# Side-chain substitutions in a minibinder against single-stranded DNA-binding protein

Target, single-stranded DNA-binding protein: MAMKTGSSVSGFIATDPQLTYVQQGVARFYARMGIEHYRREDDGTFTQLEPSFHNLVVYRKTAEHAAEAFEKGDRFVADGYVREYTYDRDGHQHGGEEFVARKIGHDAARSTYTVDRTPQSEGLTQEQVTAQRAQAFEAPERPAQQPETVAMGQ

Starting binder: GLYYFISQYFSESLAKMMLKALISFFEENPSLGMDEERVKRFIESFRKNLKQAEDMDDEDIELHFYDQIDRYFQ

Folding the sequences together gives this model.
């Protein structure tokens, strides 16, 4: 099976993120993002150009996690797609362009951060998580972080 | 009806979900009233927007429909 690839964007969060809920209880994370641009000079150095600014949107559970994980100024990499839209409401044209991220993470080349490796419980008790790990005890050569806490702060 | 109108452009599965979302929205917002012609214009506007997106699957379309109801009617 061939390696599947997609579209990505990297940049920084340019406004305070907003978390809202749309129809059917779907969470929506919104922020402006900045994308930095560079020009390579004849001597091999780079000149930073003015950033461009765009809409960044995330949906569902990823939006809730992103709202907890990202602040204005944070650097990120996201996988997703560009969506353009227009509509006419009460005689007024509305619309824009947005990057819809299916996945978003901190940019390790641009930021220092720590990772909470506590397994995220999906309704499992500590005993159930431990049992799950015992079943997969052919597990990785590195020790897995034991789920002694159920901190949902991932 | 609206189901037949929606199903001209979308799969039966999507059309059912879209109609359900519209009904739920107007039940939760009774002061707005469910005007059939305004809803048809919304559906056509939404369809035009989808032709500009290249990598959306049915699940993505559903998410954007839920979001665009809020943008259009409120």

All structures and changes in binding described here are computed predictions, not measurements.

## 1. S45P and Q74E

With S45P in helix 3 and Q74E at the binder's C-terminus, predicted binding is far weaker than for the starting design, the initial reference. Ser45 originally hydrogen-bonds to the backbone of target Thr86, and the Gln74 backbone to target Arg89. The variant has no reliable pose. Proline may disturb the helix, but the substitutions cannot be judged separately.

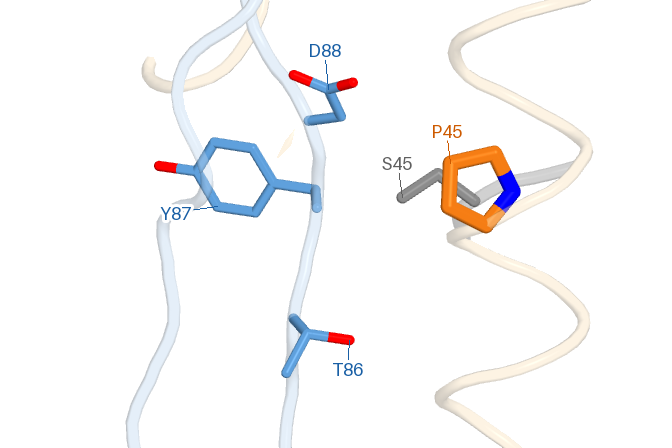
S45P laid onto the earlier pose near target Thr86, Tyr87 and Asp88, with the old side chain gray, the new one orange and target residues blue. Dashes in these pictures mark polar contacts in a single prediction; a bond that most other predictions lack is treated as absent in the text.

## 2. E28Q

E28Q, in helix 2, leaves predicted binding essentially unchanged. Either side chain only grazes target Gln23, so the charge probably matters little. A salt bridge appears between binder Glu59 and target Arg60 without evident benefit, and the reference stands.

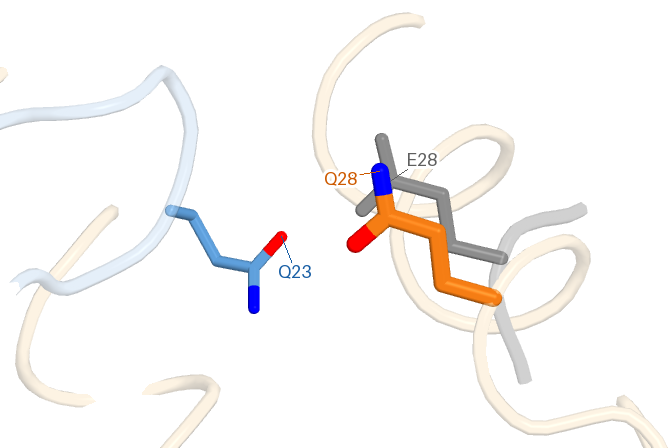
E28Q beside target Gln23.

## 3. Q68K and R71Y

Combining Q68K and R71Y in helix 4 gives a variant inferior by the score. In the reference, Gln68 hydrogen-bonds to target Arg83, while Arg71 pairs with target Glu98 and rests against Tyr85 and Tyr87. The variant cannot be placed with confidence. Losing that salt bridge or bringing lysine near Arg83 could each be responsible.

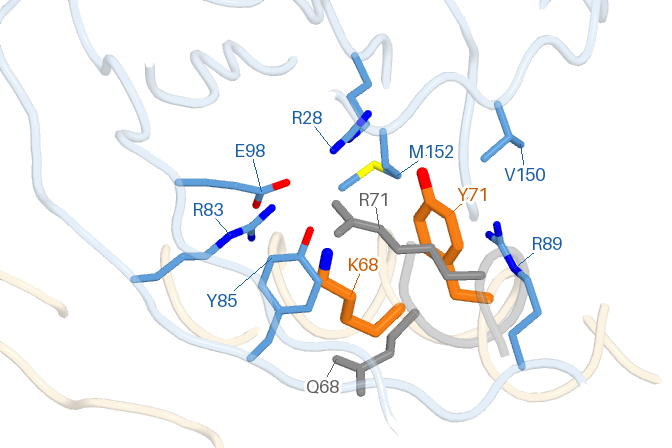
R71Y and Q68K with target Arg28, Arg83, Tyr85, Arg89 and Glu98.

## 4. D55Y

The loop substitution D55Y makes no appreciable difference to the score. The backbone hydrogen bond to target Arg102 survives, and the new ring lies against target Tyr81. Binder Gln68 and Arg71 lose contacts, however, perhaps offsetting the gain. Asp55 is retained.

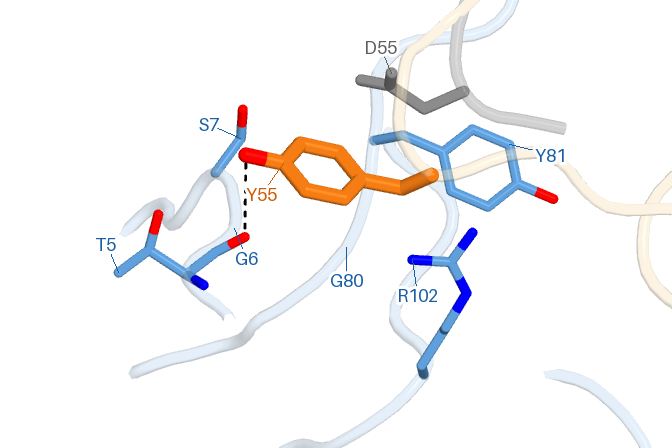
D55Y near target Tyr81 and Arg102.

## 5. A53N and Y66L

Predicted binding is stronger with A53N, in the loop after helix 3, and Y66L, in helix 4. Asn53 brushes target Tyr81, where alanine had no stable contact. Leu66 keeps the tyrosine's packing against target Gln23 and Gln24 but loses Val26. These small shifts do not explain the gain or assign it to either substitution. Both enter the new reference.

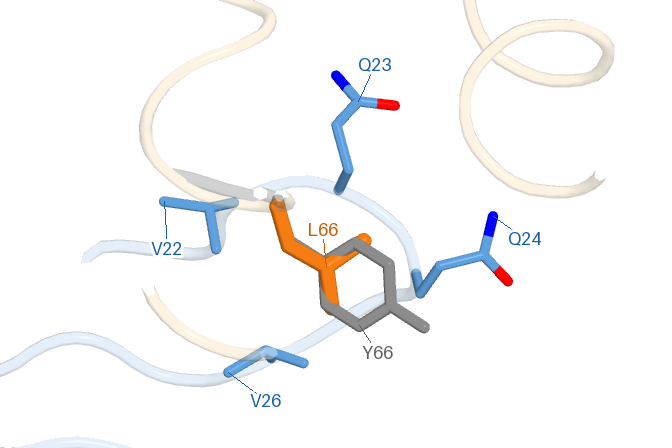
Y66L with target Val22, Gln23, Gln24 and Val26.

## 6. D70W

D70W, in helix 4, is far inferior by the score and is discarded. Asp70 hydrogen-bonds to target Gln23, whereas tryptophan makes no lasting contact with the target. The site appears to suit a small hydrogen-bond acceptor better than a bulky ring.

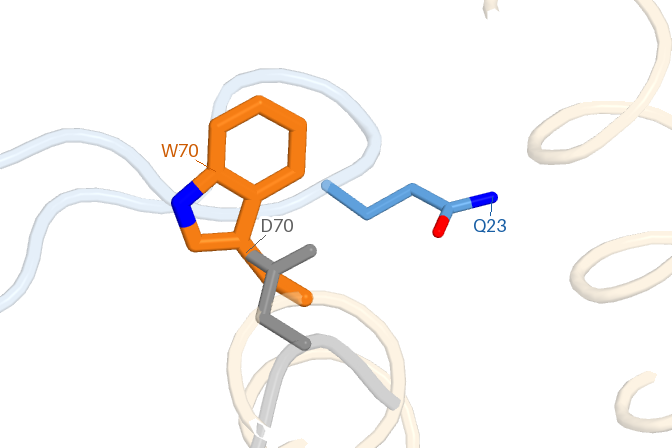
D70W beside target Gln23.

## 7. D67R

Reversing a helix 4 charge with D67R leaves predicted binding about level. Asp67 forms a salt bridge with target Arg28 and a hydrogen bond with Tyr59, but lies near the like-charged Glu98. Arginine gives up both bonds, packs against Arg28 despite their shared charge, and reaches the backbone of target Gln154. The new contacts may compensate; the reference keeps aspartate.

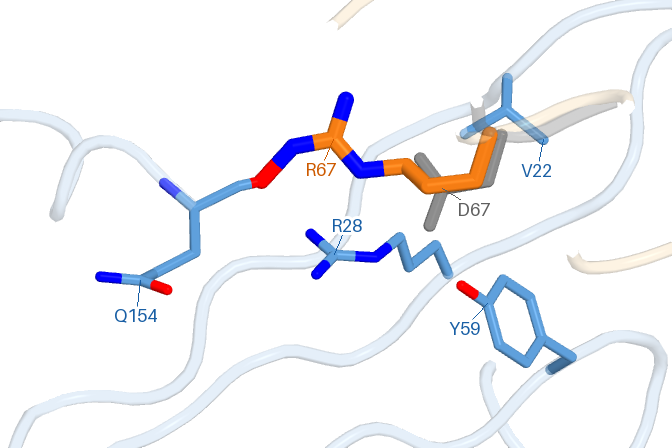
D67R with target Val22, Arg28, Tyr59 and Gln154.

## 8. D67W

With D67W at the same position, predicted binding is far weaker. The aspartate's bonds to target Arg28 and Tyr59 give way to an uncertain pose. Since arginine is tolerated, losing the negative charge is an insufficient explanation. More plausibly, the rigid indole fits poorly where a flexible polar chain can adapt.

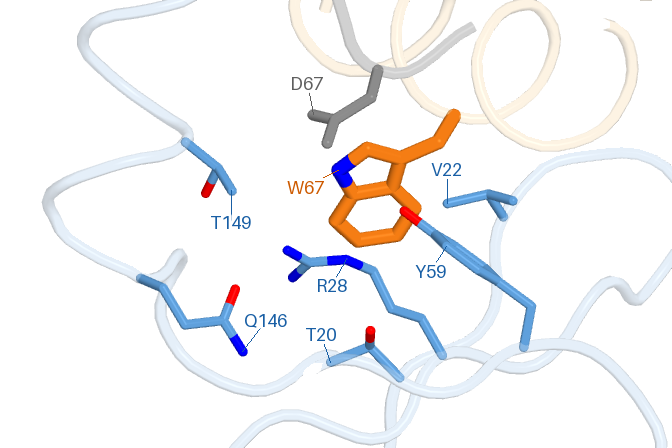
D67W near target Val22, Arg28 and Tyr59.

## 9. L66Q

L66Q, in helix 4, yields a variant far inferior by the score. Leucine lies against target Gln23 and Gln24, but with glutamine no dependable pose emerges. Both leucine and tyrosine support an interface here, suggesting a need for hydrophobic surface even though the partners are polar.

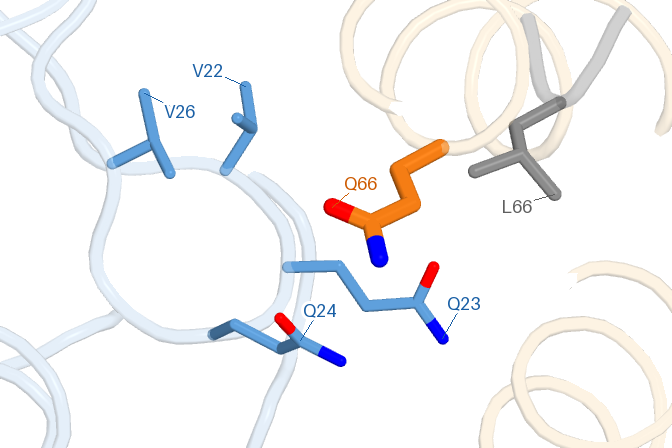
L66Q with target Val22, Gln23, Gln24 and Val26.

## 10. L63G

Removing a helix 4 side chain through L63G weakens predicted binding. Leu63 packs against target Tyr59 and Arg60, which glycine scarcely reaches, and new contacts from binder Glu59 to Arg60 do not make up the difference. Lost packing and a less stable helix are both plausible causes. Leucine stays.

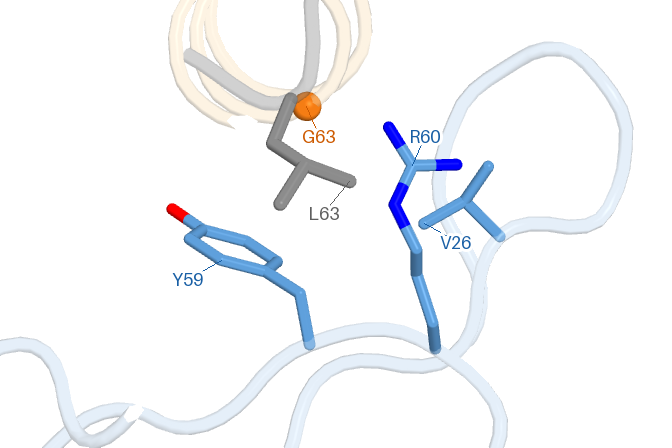
L63G with target Val26, Tyr59 and Arg60.

## 11. Q68M

Q68M, in helix 4, is superior by the score and becomes the reference. Gln68 by now only skims target Arg83, Tyr85 and Tyr87, whereas methionine settles against both tyrosines. A flexible nonpolar chain probably suits these aromatic faces, enough to outweigh binder His64 losing its contacts with target Tyr59 and Tyr81.

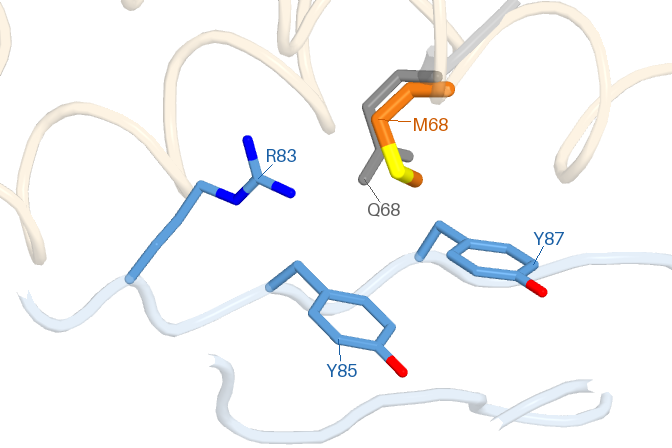
Q68M with target Arg83, Tyr85 and Tyr87.

## 12. H64F

Predicted binding is stronger with H64F, one helical turn away. Histidine hydrogen-bonds to and packs against target Arg83; phenylalanine forgoes the bond but contacts both Arg83 and Tyr85. Broader nonpolar contact, perhaps with a cation–π contribution, may explain the gain, which comes although binder Ser45 and Asn49 lose contacts with target Thr86. Phe64 is carried forward.

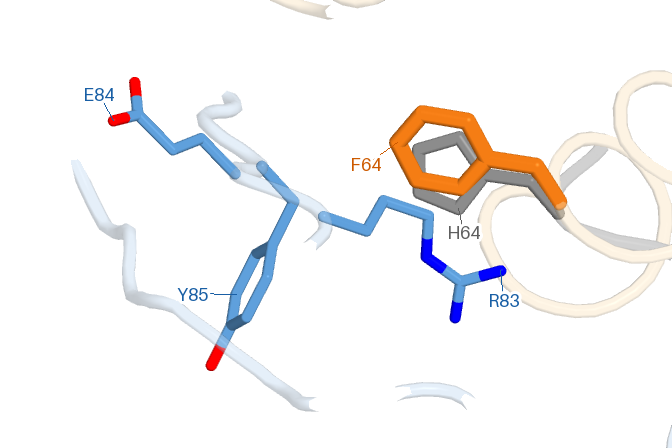
H64F with target Arg83, Glu84 and Tyr85.

## 13. D60G

The score is much the same after D60G, early in helix 4. Glycine loses the salt bridge to target Arg102 and most contact with Tyr81, which binder Met56 also leaves. These interactions seem to contribute little on balance, though the reference retains Asp60.

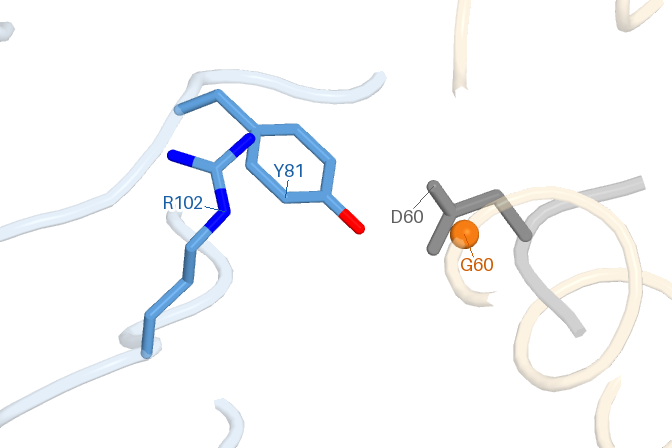
D60G with target Tyr81 and Arg102.

## 14. Q52R and Y72A

Q52R in helix 3, together with Y72A in helix 4, makes predicted binding weaker. Arg52 packs against and hydrogen-bonds to target Thr86, which glutamine hardly touched. Position 72 remains marginal to target Tyr87, Asp88 and Arg89 with either side chain. The contacts do not account for the decline, and neither substitution is kept.

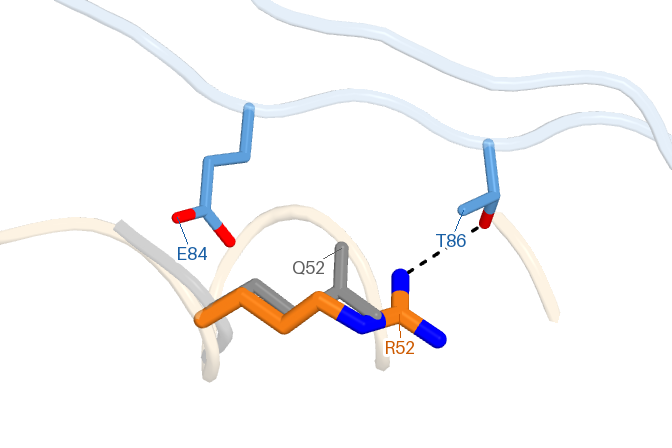
Q52R with target Glu84 and Thr86.

## 15. L63T

The helix 4 variant L63T is inferior by the score. Threonine still meets target Tyr59 and Arg60, but binder Asp67 loses a salt bridge to target Arg83, and binder Asn53 its packing against Glu84. Like glycine, threonine offers less nonpolar surface and favors helices less than leucine, which may explain both results.

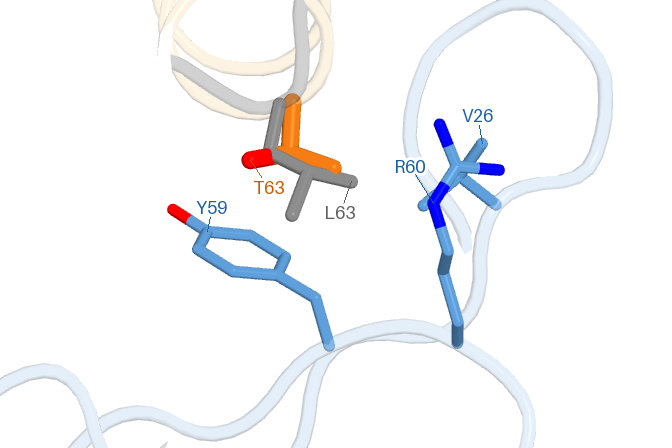
L63T with target Val26, Tyr59 and Arg60.

## 16. F64D

F64D, in helix 4, gives weaker predicted binding. Aspartate forms a salt bridge with target Arg83 but loses the ring's contact with Tyr85. As with histidine, a polar bond to Arg83 appears to be worth less than phenylalanine's packing across both residues.

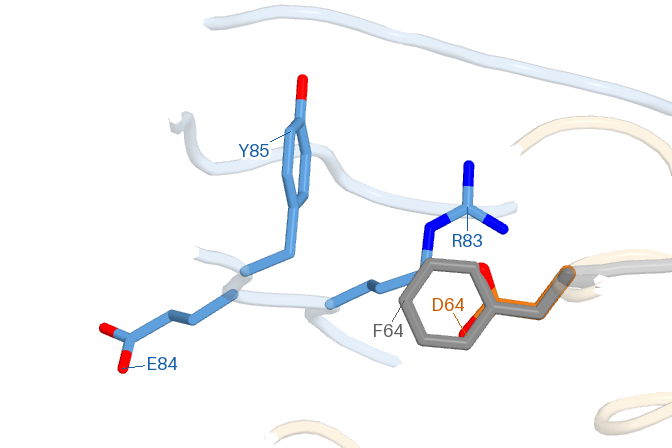
F64D with target Arg83, Glu84 and Tyr85.

## The resulting design and the target's preferences

The best design is variant 12, carrying A53N, H64F, Y66L and Q68M. Its predicted binding is far stronger than that of the starting design, and its interface is modelled with confidence.

Final binder: GLYYFISQYFSESLAKMMLKALISFFEENPSLGMDEERVKRFIESFRKNLKQNEDMDDEDIELFFLDMIDRYFQ

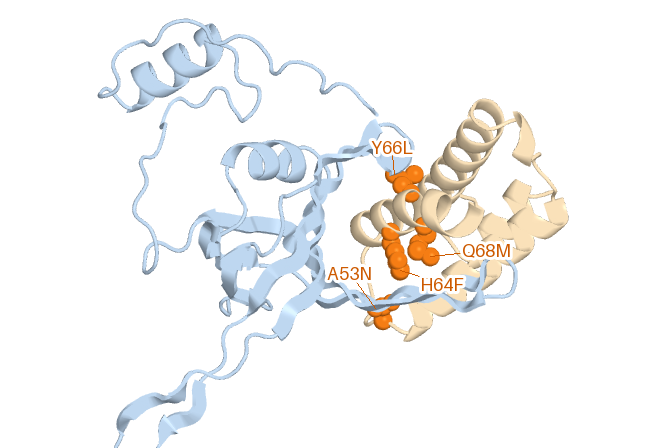
The final complex, with the target pale blue, the binder pale orange and side chains that differ from the start as orange spheres.

The predictions favor a binder whose helix 4 lays nonpolar side chains across the target's strands and adjoining loops. They favor leucine at 63 against target Tyr59 and Arg60, phenylalanine at 64 against Arg83 and Tyr85, a hydrophobic residue at 66 against Gln23, Gln24 and Val26, and methionine at 68 against Tyr87.

Polar residues complete the modelled interface. Binder Asp70 accepts a hydrogen bond from target Gln23, and Asp67 pairs with Arg28 and Arg83, although arginine at 67 fares similarly. Binder Arg71 pairs with target Glu98 and Asn53 bonds to the Glu84 backbone, but neither is tested alone. Binder positions 28, 55 and 60 tolerate the changes tried.

The predictions disfavor tryptophan at 67 or 70, glutamine at 66, glycine or threonine at 63, and trading the aromatic packing at 64 for a salt bridge.